Interviewer: A tryptophan on one of the target's helices lies against a proline of our 88-residue minibinder in the starting model. The target is a periplasmic heavy metal sensor from an Armatimonadota bacterium.

Its sequence is: MMHKMAWLHRWEHLDLSDAQKEQLRQILFNTKKEMIRRWAEVRVAKLELKQMLMEDAPDRMRVEQAVRNIGQKKTEMGLLMANAKLDALAVLTPEQRRELHEISPHTECPEYGHKGGLAGALGEEDEEEMGEA

The binder starts as: SQREKILEALKFIEELLEMIEAIEDAIDNGEPDEELLYEAYGVLERLKDTVEEIDDDDDEADEIYDAAYPLAFDLGTAAMQIILSKKS

This is the structural model for those sequences.
């Protein structure tokens, strides 16, 4: 539990200016909007694949394309979260980024299908690597 | 068993949905609830541990992961909103 909350404390210790806080709020808002859209697209794509597989003679090429489309959309969500993290880091000063790095020595991109994606856009995910046994 | 882990994960998902709604409502009312945020992260941690024990090639496991992923994102977003609302 305590190590899962470490990222919250890292951000809390930063001395953010009002301008930085507003920039971060905009990143959060825009990312949340896009995540809602992407998640809906994944669900629709999965439904379309299920319908395609219920056909009397499903076309192999269409099925393959549908599977690839689902994977692509999930990858786009992972990139959205990674880019949001990078955008948030870019709002920070070099000193603020260094403080964040000392507590968490690297930034991880979310991997869909690997449970690491549960940490959220601005959360820290290094404990997930240590928690996998 | 695999089925027991799936049912447990669904229970945590329902708890998170309710907690996140309450957390977001508190933020909107100008009264951020940091204690409820920490409780929600505890439930998220248990959900993550449960999902990690579910076999990846099970269709129900994939649906649980897909339901849990946006909740984790929403909770992280709420956490950052609370942090940004503090005077420092």
């Amino acid at each position: 539990m305590m190590h899962k909350m470490a990222w919250l404390h890292r951000w809390e210790h930063l001395d953010l200016s009002d301008a930085q806080k507003e920039q971060l709020r905009q990143i959060l808002f825009n990312t949340k909007k896009e995540m809602i859209r992407r998640w809906a697209e994944v669900r629709v794509a999965k439904l379309e694949l299920k319908q395609m597989l219920m056909e009397d003679a499903p076309d192999r090429m269409r099925v393959e394309q549908a599977v690839r489309n689902i994977g692509q959309k999930k990858t786009e969500m992972g990139l959205l979260m990674a880019n949001a993290k990078l955008d948030a880091l870019a709002v920070l000063t070099p000193e603020q980024r260094r403080e964040l790095h000392e507590i968490s020595p690297h930034t991880e991109c979310p991997e869909y299908g690997h449970k690491g994606g549960l940490a959220g856009a601005l959360g820290e995910e290094d404990e997930e690597e240590m928690g996998e046994a | 068993s695999q089925r027991e882990k799936i049912l447990e994960a669904l229970k945590f998902i329902e708890e998170l949905l309710e907690m996140i709604e309450a957390i977001e409502d508190a933020i909107d009312n100008g009264e951020p609830d940091e204690e409820l945020l920490y409780e929600a992260y505890g439930v998220l941690e248990r959900l993550k541990d449960t999902v990690e024990e579910i076999d990846d090639d099970d269709d129900e496991a994939d649906e649980i992961y897909d339901a849990a992923y946006p909740l984790a994102f929403d909770l992280g977003t709420a956490a950052m909103q609370i942090i940004l609302s503090k005077k420092s």

How should I read the trials?

Designer: Structures and binding effects alike are computed, and neither has been tested by experiment. Each substitution is made in the binder and judged against the current lead, the best design so far.

Interviewer: What does M80F, in helix 3, do?

Designer: It is predicted to be harmless, but no improvement, so Met80 stays. Methionine rests against the target's Trp11, Leu28 and Leu122. Phenylalanine keeps those partners and adds Trp7, suggesting that either hydrophobic side chain fits.

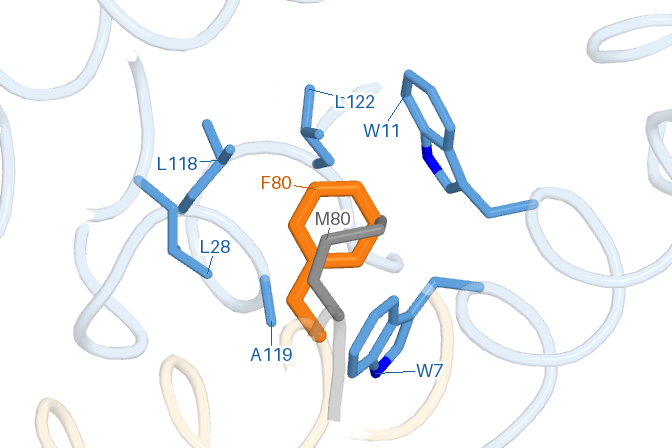
M80F is shown with the old side chain gray, the new one orange, and target residues including Trp7, Trp11 and Leu28 blue. Here and below, any dashes link polar atoms that lie close in one sampled model; some don't hold up in repeat predictions, and the text doesn't count them.

Interviewer: And T77I, a turn earlier?

Designer: This is predicted to be helpful and becomes the current lead. Threonine sits against the target's Leu28, while isoleucine only grazes Leu28 and Lys32. Removing a hydroxyl may suit these nonpolar surroundings, but the contacts don't explain the gain.

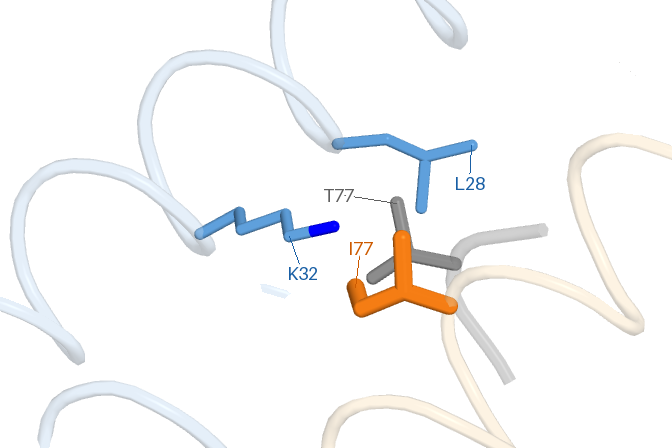
T77I is shown beside the target's Leu28 and Lys32.

Interviewer: What about E45S, in helix 2?

Designer: The prediction is neutral, so Glu45 remains. Serine gives up a salt bridge to the target's Lys4 and finds no steady partner. The pose shifts, bringing binder Tyr69 against target Met35, which might offset the loss.

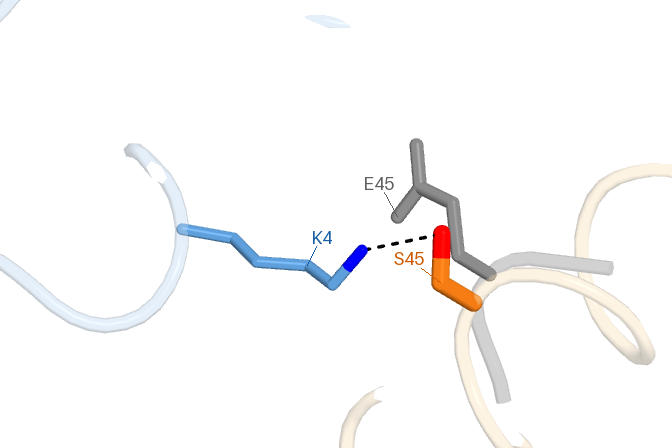
E45S appears with the target's Lys4.

Interviewer: How does E24K, in helix 1, fare?

Designer: It is predicted to be very harmful and is dropped. Binder Glu24 forms a salt bridge with target Lys32, whereas the lysine variant cannot be placed reliably on the target. Replacing attraction with repulsion is the likely cause.

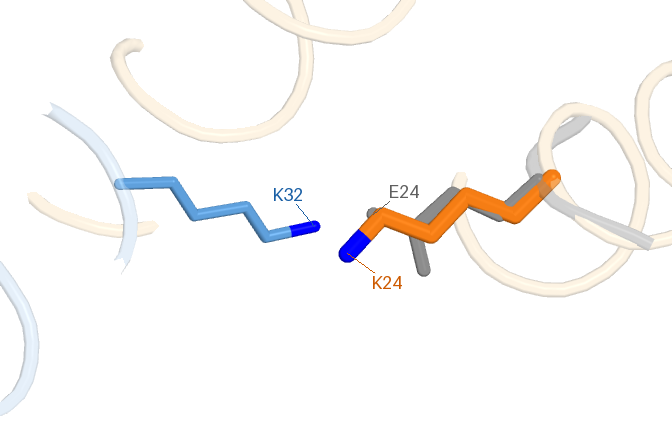
E24K is overlaid on the earlier design's pose, beside the target's Lys32.

Interviewer: What happens with Y65Q and F73Y together, in helix 3?

Designer: The pair is predicted to be harmful, and neither is kept. Glutamine loses the tyrosine's contact with target Leu118. At 73, the ring still meets the target's Met35 and Met81 but leaves Thr31 and Lys32, and the pose moves. A hydroxyl may sit poorly among methionines, though either substitution could be responsible.

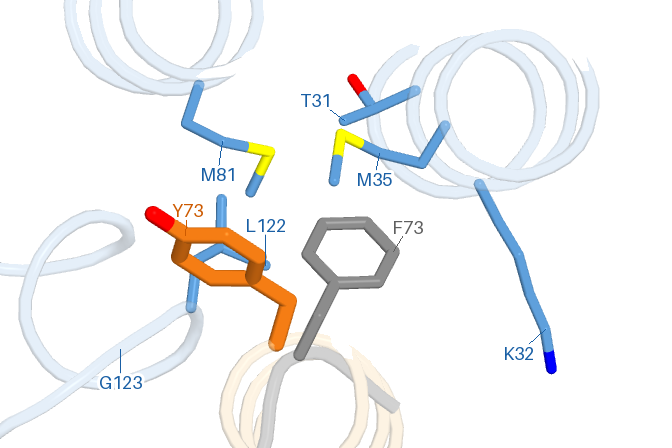
F73Y is shown among the target's Thr31, Lys32, Met35 and Met81.

Interviewer: Back in helix 2, what about E45D?

Designer: It is predicted to be harmless, leaving the current lead unchanged. The shorter aspartate trades the salt bridge with target Lys4 for glancing contact with Met1 and Lys4. Together with the serine result, this suggests the bridge is dispensable.

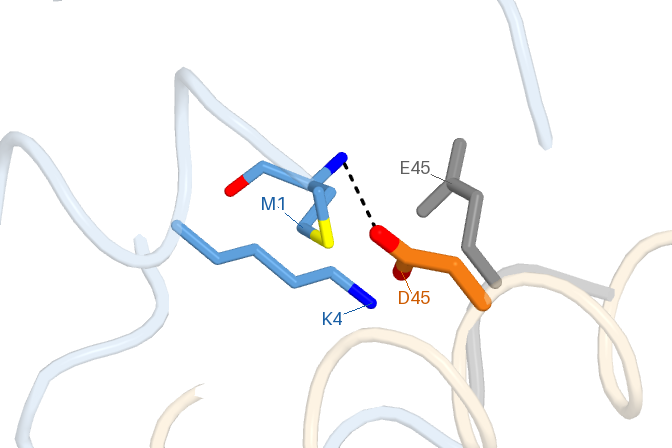
E45D appears near the target's Met1 and Lys4.

Interviewer: And L37I with L44I, in the same helix?

Designer: Their predicted effect is neutral, so both leucines stay. Neither leucine engages the target much, while Ile37 reaches its Met5 and Ile44 settles against its Leu122. Elsewhere, salt bridges rearrange and binder Tyr69 leaves target Trp39. New contacts need not add up to a better design.

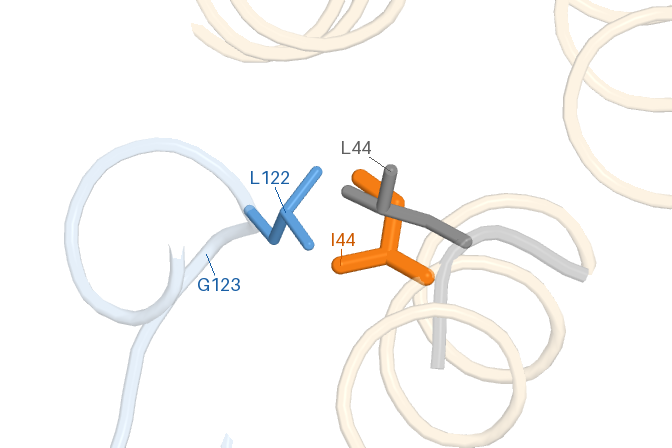
L44I is shown with the target's Leu122 and Gly123.

Interviewer: What about I83N with L84F, at the end of helix 3?

Designer: Together they are predicted to be very harmful, and both are discarded. Binder Ile83 lies against the target's Leu8, Trp11 and Glu12, and binder Leu84 against its Leu24 and Arg25. The variant has no dependable modelled position, so its contacts are unknown. Asparagine may be too polar for that patch, or phenylalanine too bulky, but this trial can't separate the two.

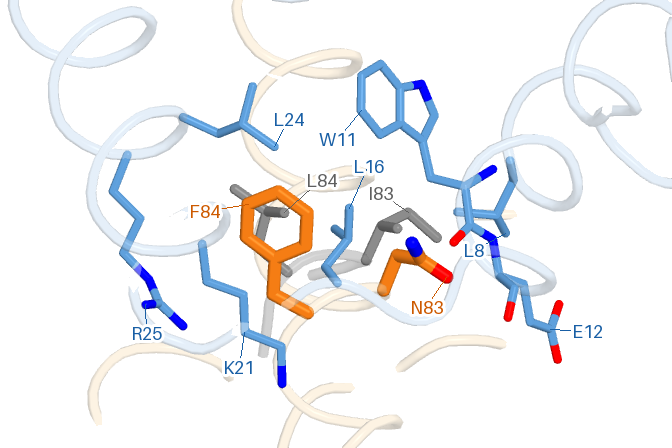
I83N and L84F appear with target residues including Leu8, Trp11, Leu24 and Arg25.

Interviewer: What does E52A do, in helix 2?

Designer: It is predicted to be harmless and isn't adopted. Glutamate only brushes the target's Ala119, and alanine has no lasting contact, so there seems little to lose.

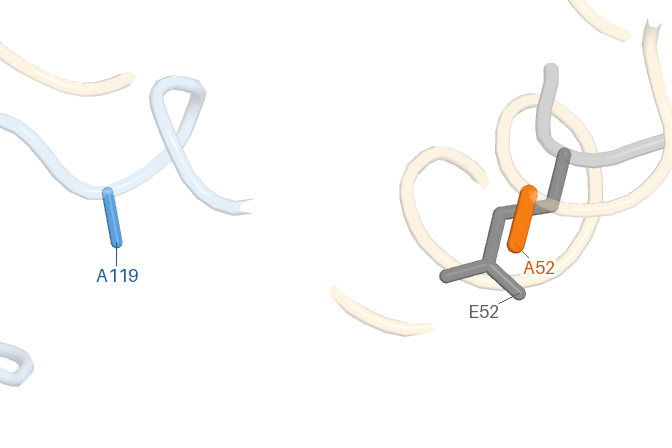
E52A appears beside the target's Ala119.

Interviewer: How about P70Y, in helix 3?

Designer: That substitution is predicted to be helpful and joins T77I in the current lead. Proline lies against the target's Trp39, while tyrosine spans both Trp39 and Met35. The larger ring plausibly covers more hydrophobic surface, and removing proline may steady the helix. The pose also shifts and salt bridges form elsewhere, including binder Lys48 with target Glu124, so the benefit may not be wholly local.

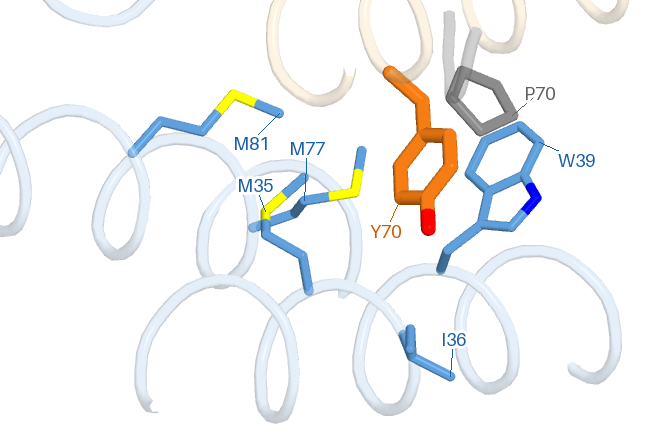
P70Y is shown with target residues including Met35, Ile36 and Trp39.

Interviewer: What comes of D62S, earlier in that helix?

Designer: It is predicted to make little difference, so Asp62 stays. Aspartate bridges to the target's Lys46 and Lys74, whereas serine merely skims Lys46. Neighboring acidic residues on the binder may cover the loss.

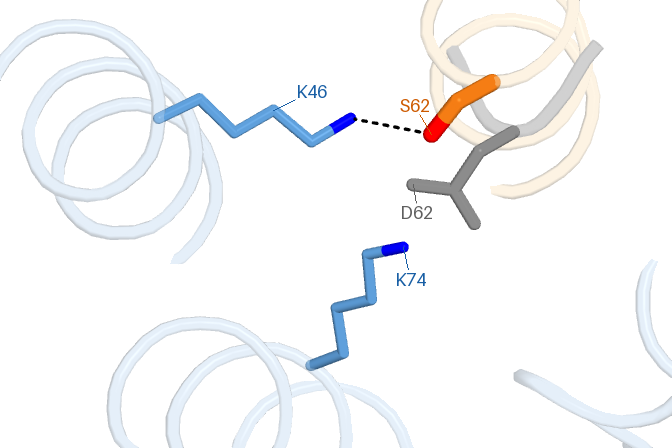
D62S appears with the target's Lys46 and Lys74.

Interviewer: And Y69T, also in helix 3?

Designer: This one is predicted to be harmless, though not carried forward. Tyrosine contacts the target's Met77 and Met81, and threonine keeps only Met81. The binder repositions, its Glu63 switching from target Lys46 to Lys50. A large ring seems optional here.

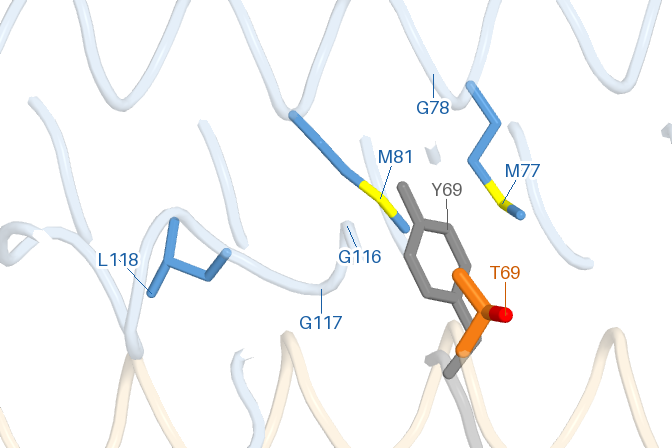
Y69T is shown near the target's Met77, Gly78 and Met81.

Interviewer: What about K48Q, in helix 2?

Designer: The predicted outcome is neutral, and the current lead stands. Glutamine loses the salt bridge to target Glu124 and lightly touches target Lys4, so that bridge probably contributes little.

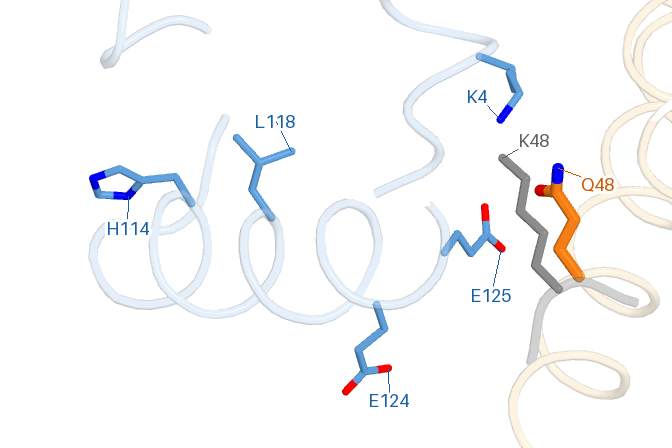
K48Q appears with target residues including Lys4 and Glu124.

Interviewer: How does M80F fare on the current lead?

Designer: Again it is predicted to be harmless, and again methionine stays. Both side chains nestle against the target's Trp7, Trp11 and Leu28. An aromatic ring apparently offers no advantage in either background.

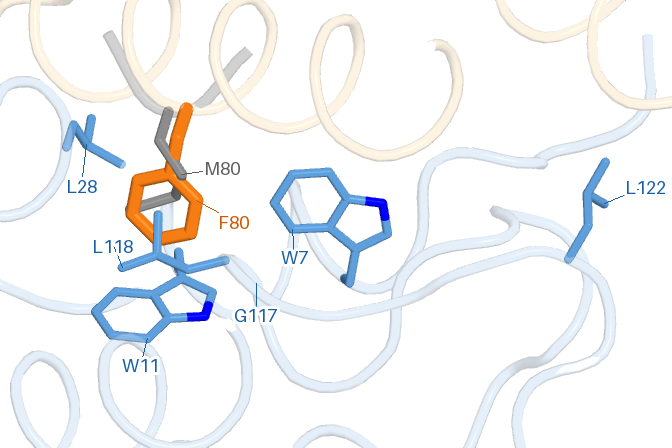
M80F is shown among target residues including Trp7, Trp11 and Leu28.

Interviewer: What happens with E24D in helix 1 and D74M in helix 3?

Designer: The combination is predicted to be helpful, and both enter the current lead. Beforehand, binder Glu24 and Asp74 each form a salt bridge with target Lys32. Asp24 preserves one of these, while Met74 gives up the other to lie against the target's Met35 and Ile36. Binder Gln81 also gains contact with target Leu28 and a hydrogen bond to Lys32. One acid may be enough for that lysine, freeing position 74 to cover hydrophobic surface, but neither substitution is tested alone.

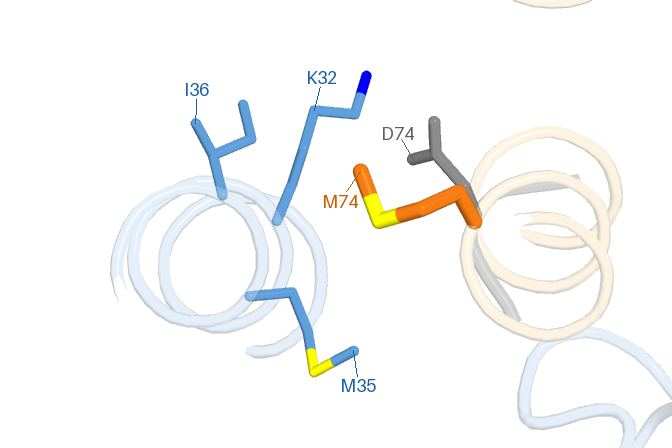
D74M appears with the target's Lys32, Met35 and Ile36.

Interviewer: And Y38E, in helix 2?

Designer: It is predicted to be harmless, without a gain, so Tyr38 remains. Tyrosine leans on the target's Met5, and glutamate meets its Met2 instead. Binder Lys48 also stops sitting near the like charge of target Lys4, which might compensate for losing the ring.

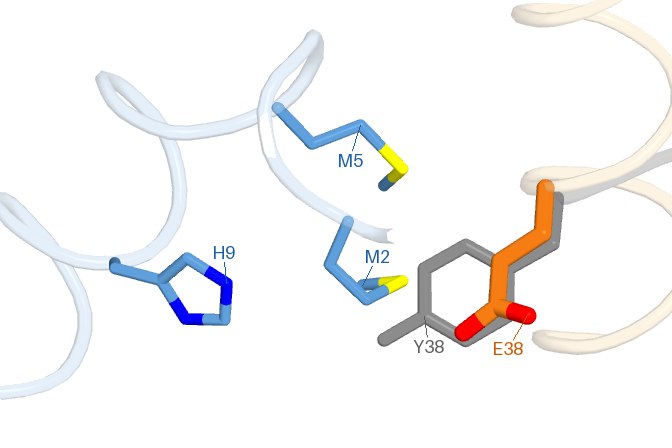
Y38E is shown near the target's Met2, Met5 and His9.

Interviewer: Which design comes out best overall?

Designer: The one carrying E24D, P70Y, D74M and T77I. It is predicted to be far better than the start, and its interface is modelled with confidence.

Its sequence is: SQREKILEALKFIEELLEMIEAIDDAIDNGEPDEELLYEAYGVLERLKDTVEEIDDDDDEADEIYDAAYYLAFMLGIAAMQIILSKKS

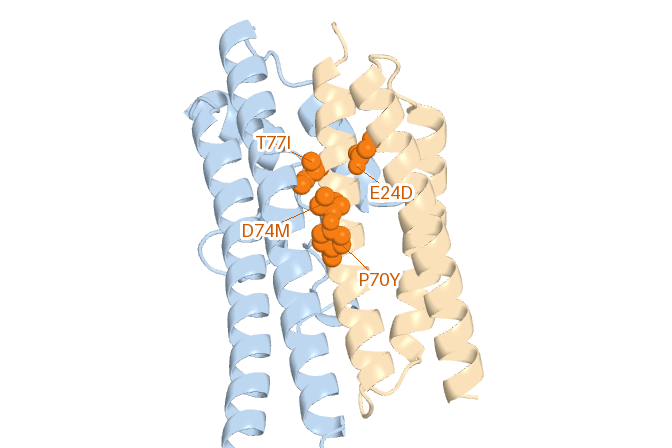
The whole final complex is shown with the target pale blue, the binder pale orange, and the side chains that differ from the start as orange spheres.

Interviewer: So what does this target want from a binder?

Designer: The predictions favor a long hydrophobic face on helix 3. That means tyrosine rather than proline at 70, against target Met35 and Trp39, and isoleucine rather than threonine at 77, beside target Leu28. Either methionine or phenylalanine serves at 80, next to target Trp11. Binder Phe73, Met74, Ile83 and Leu84 complete the face, although the evidence for each comes from paired substitutions.

They also favor an acid at binder position 24, facing target Lys32. Binder Asp62, Glu63 and Asp66 meet a cluster of target lysines at 46, 50 and 74, though Asp62 alone can be spared. Binder position 69 and the sampled sites in helix 2 tolerate the substitutions tried, without benefit.

What the predictions disfavor is lysine at 24, the pairing of I83N with L84F and, less severely, Y65Q with F73Y.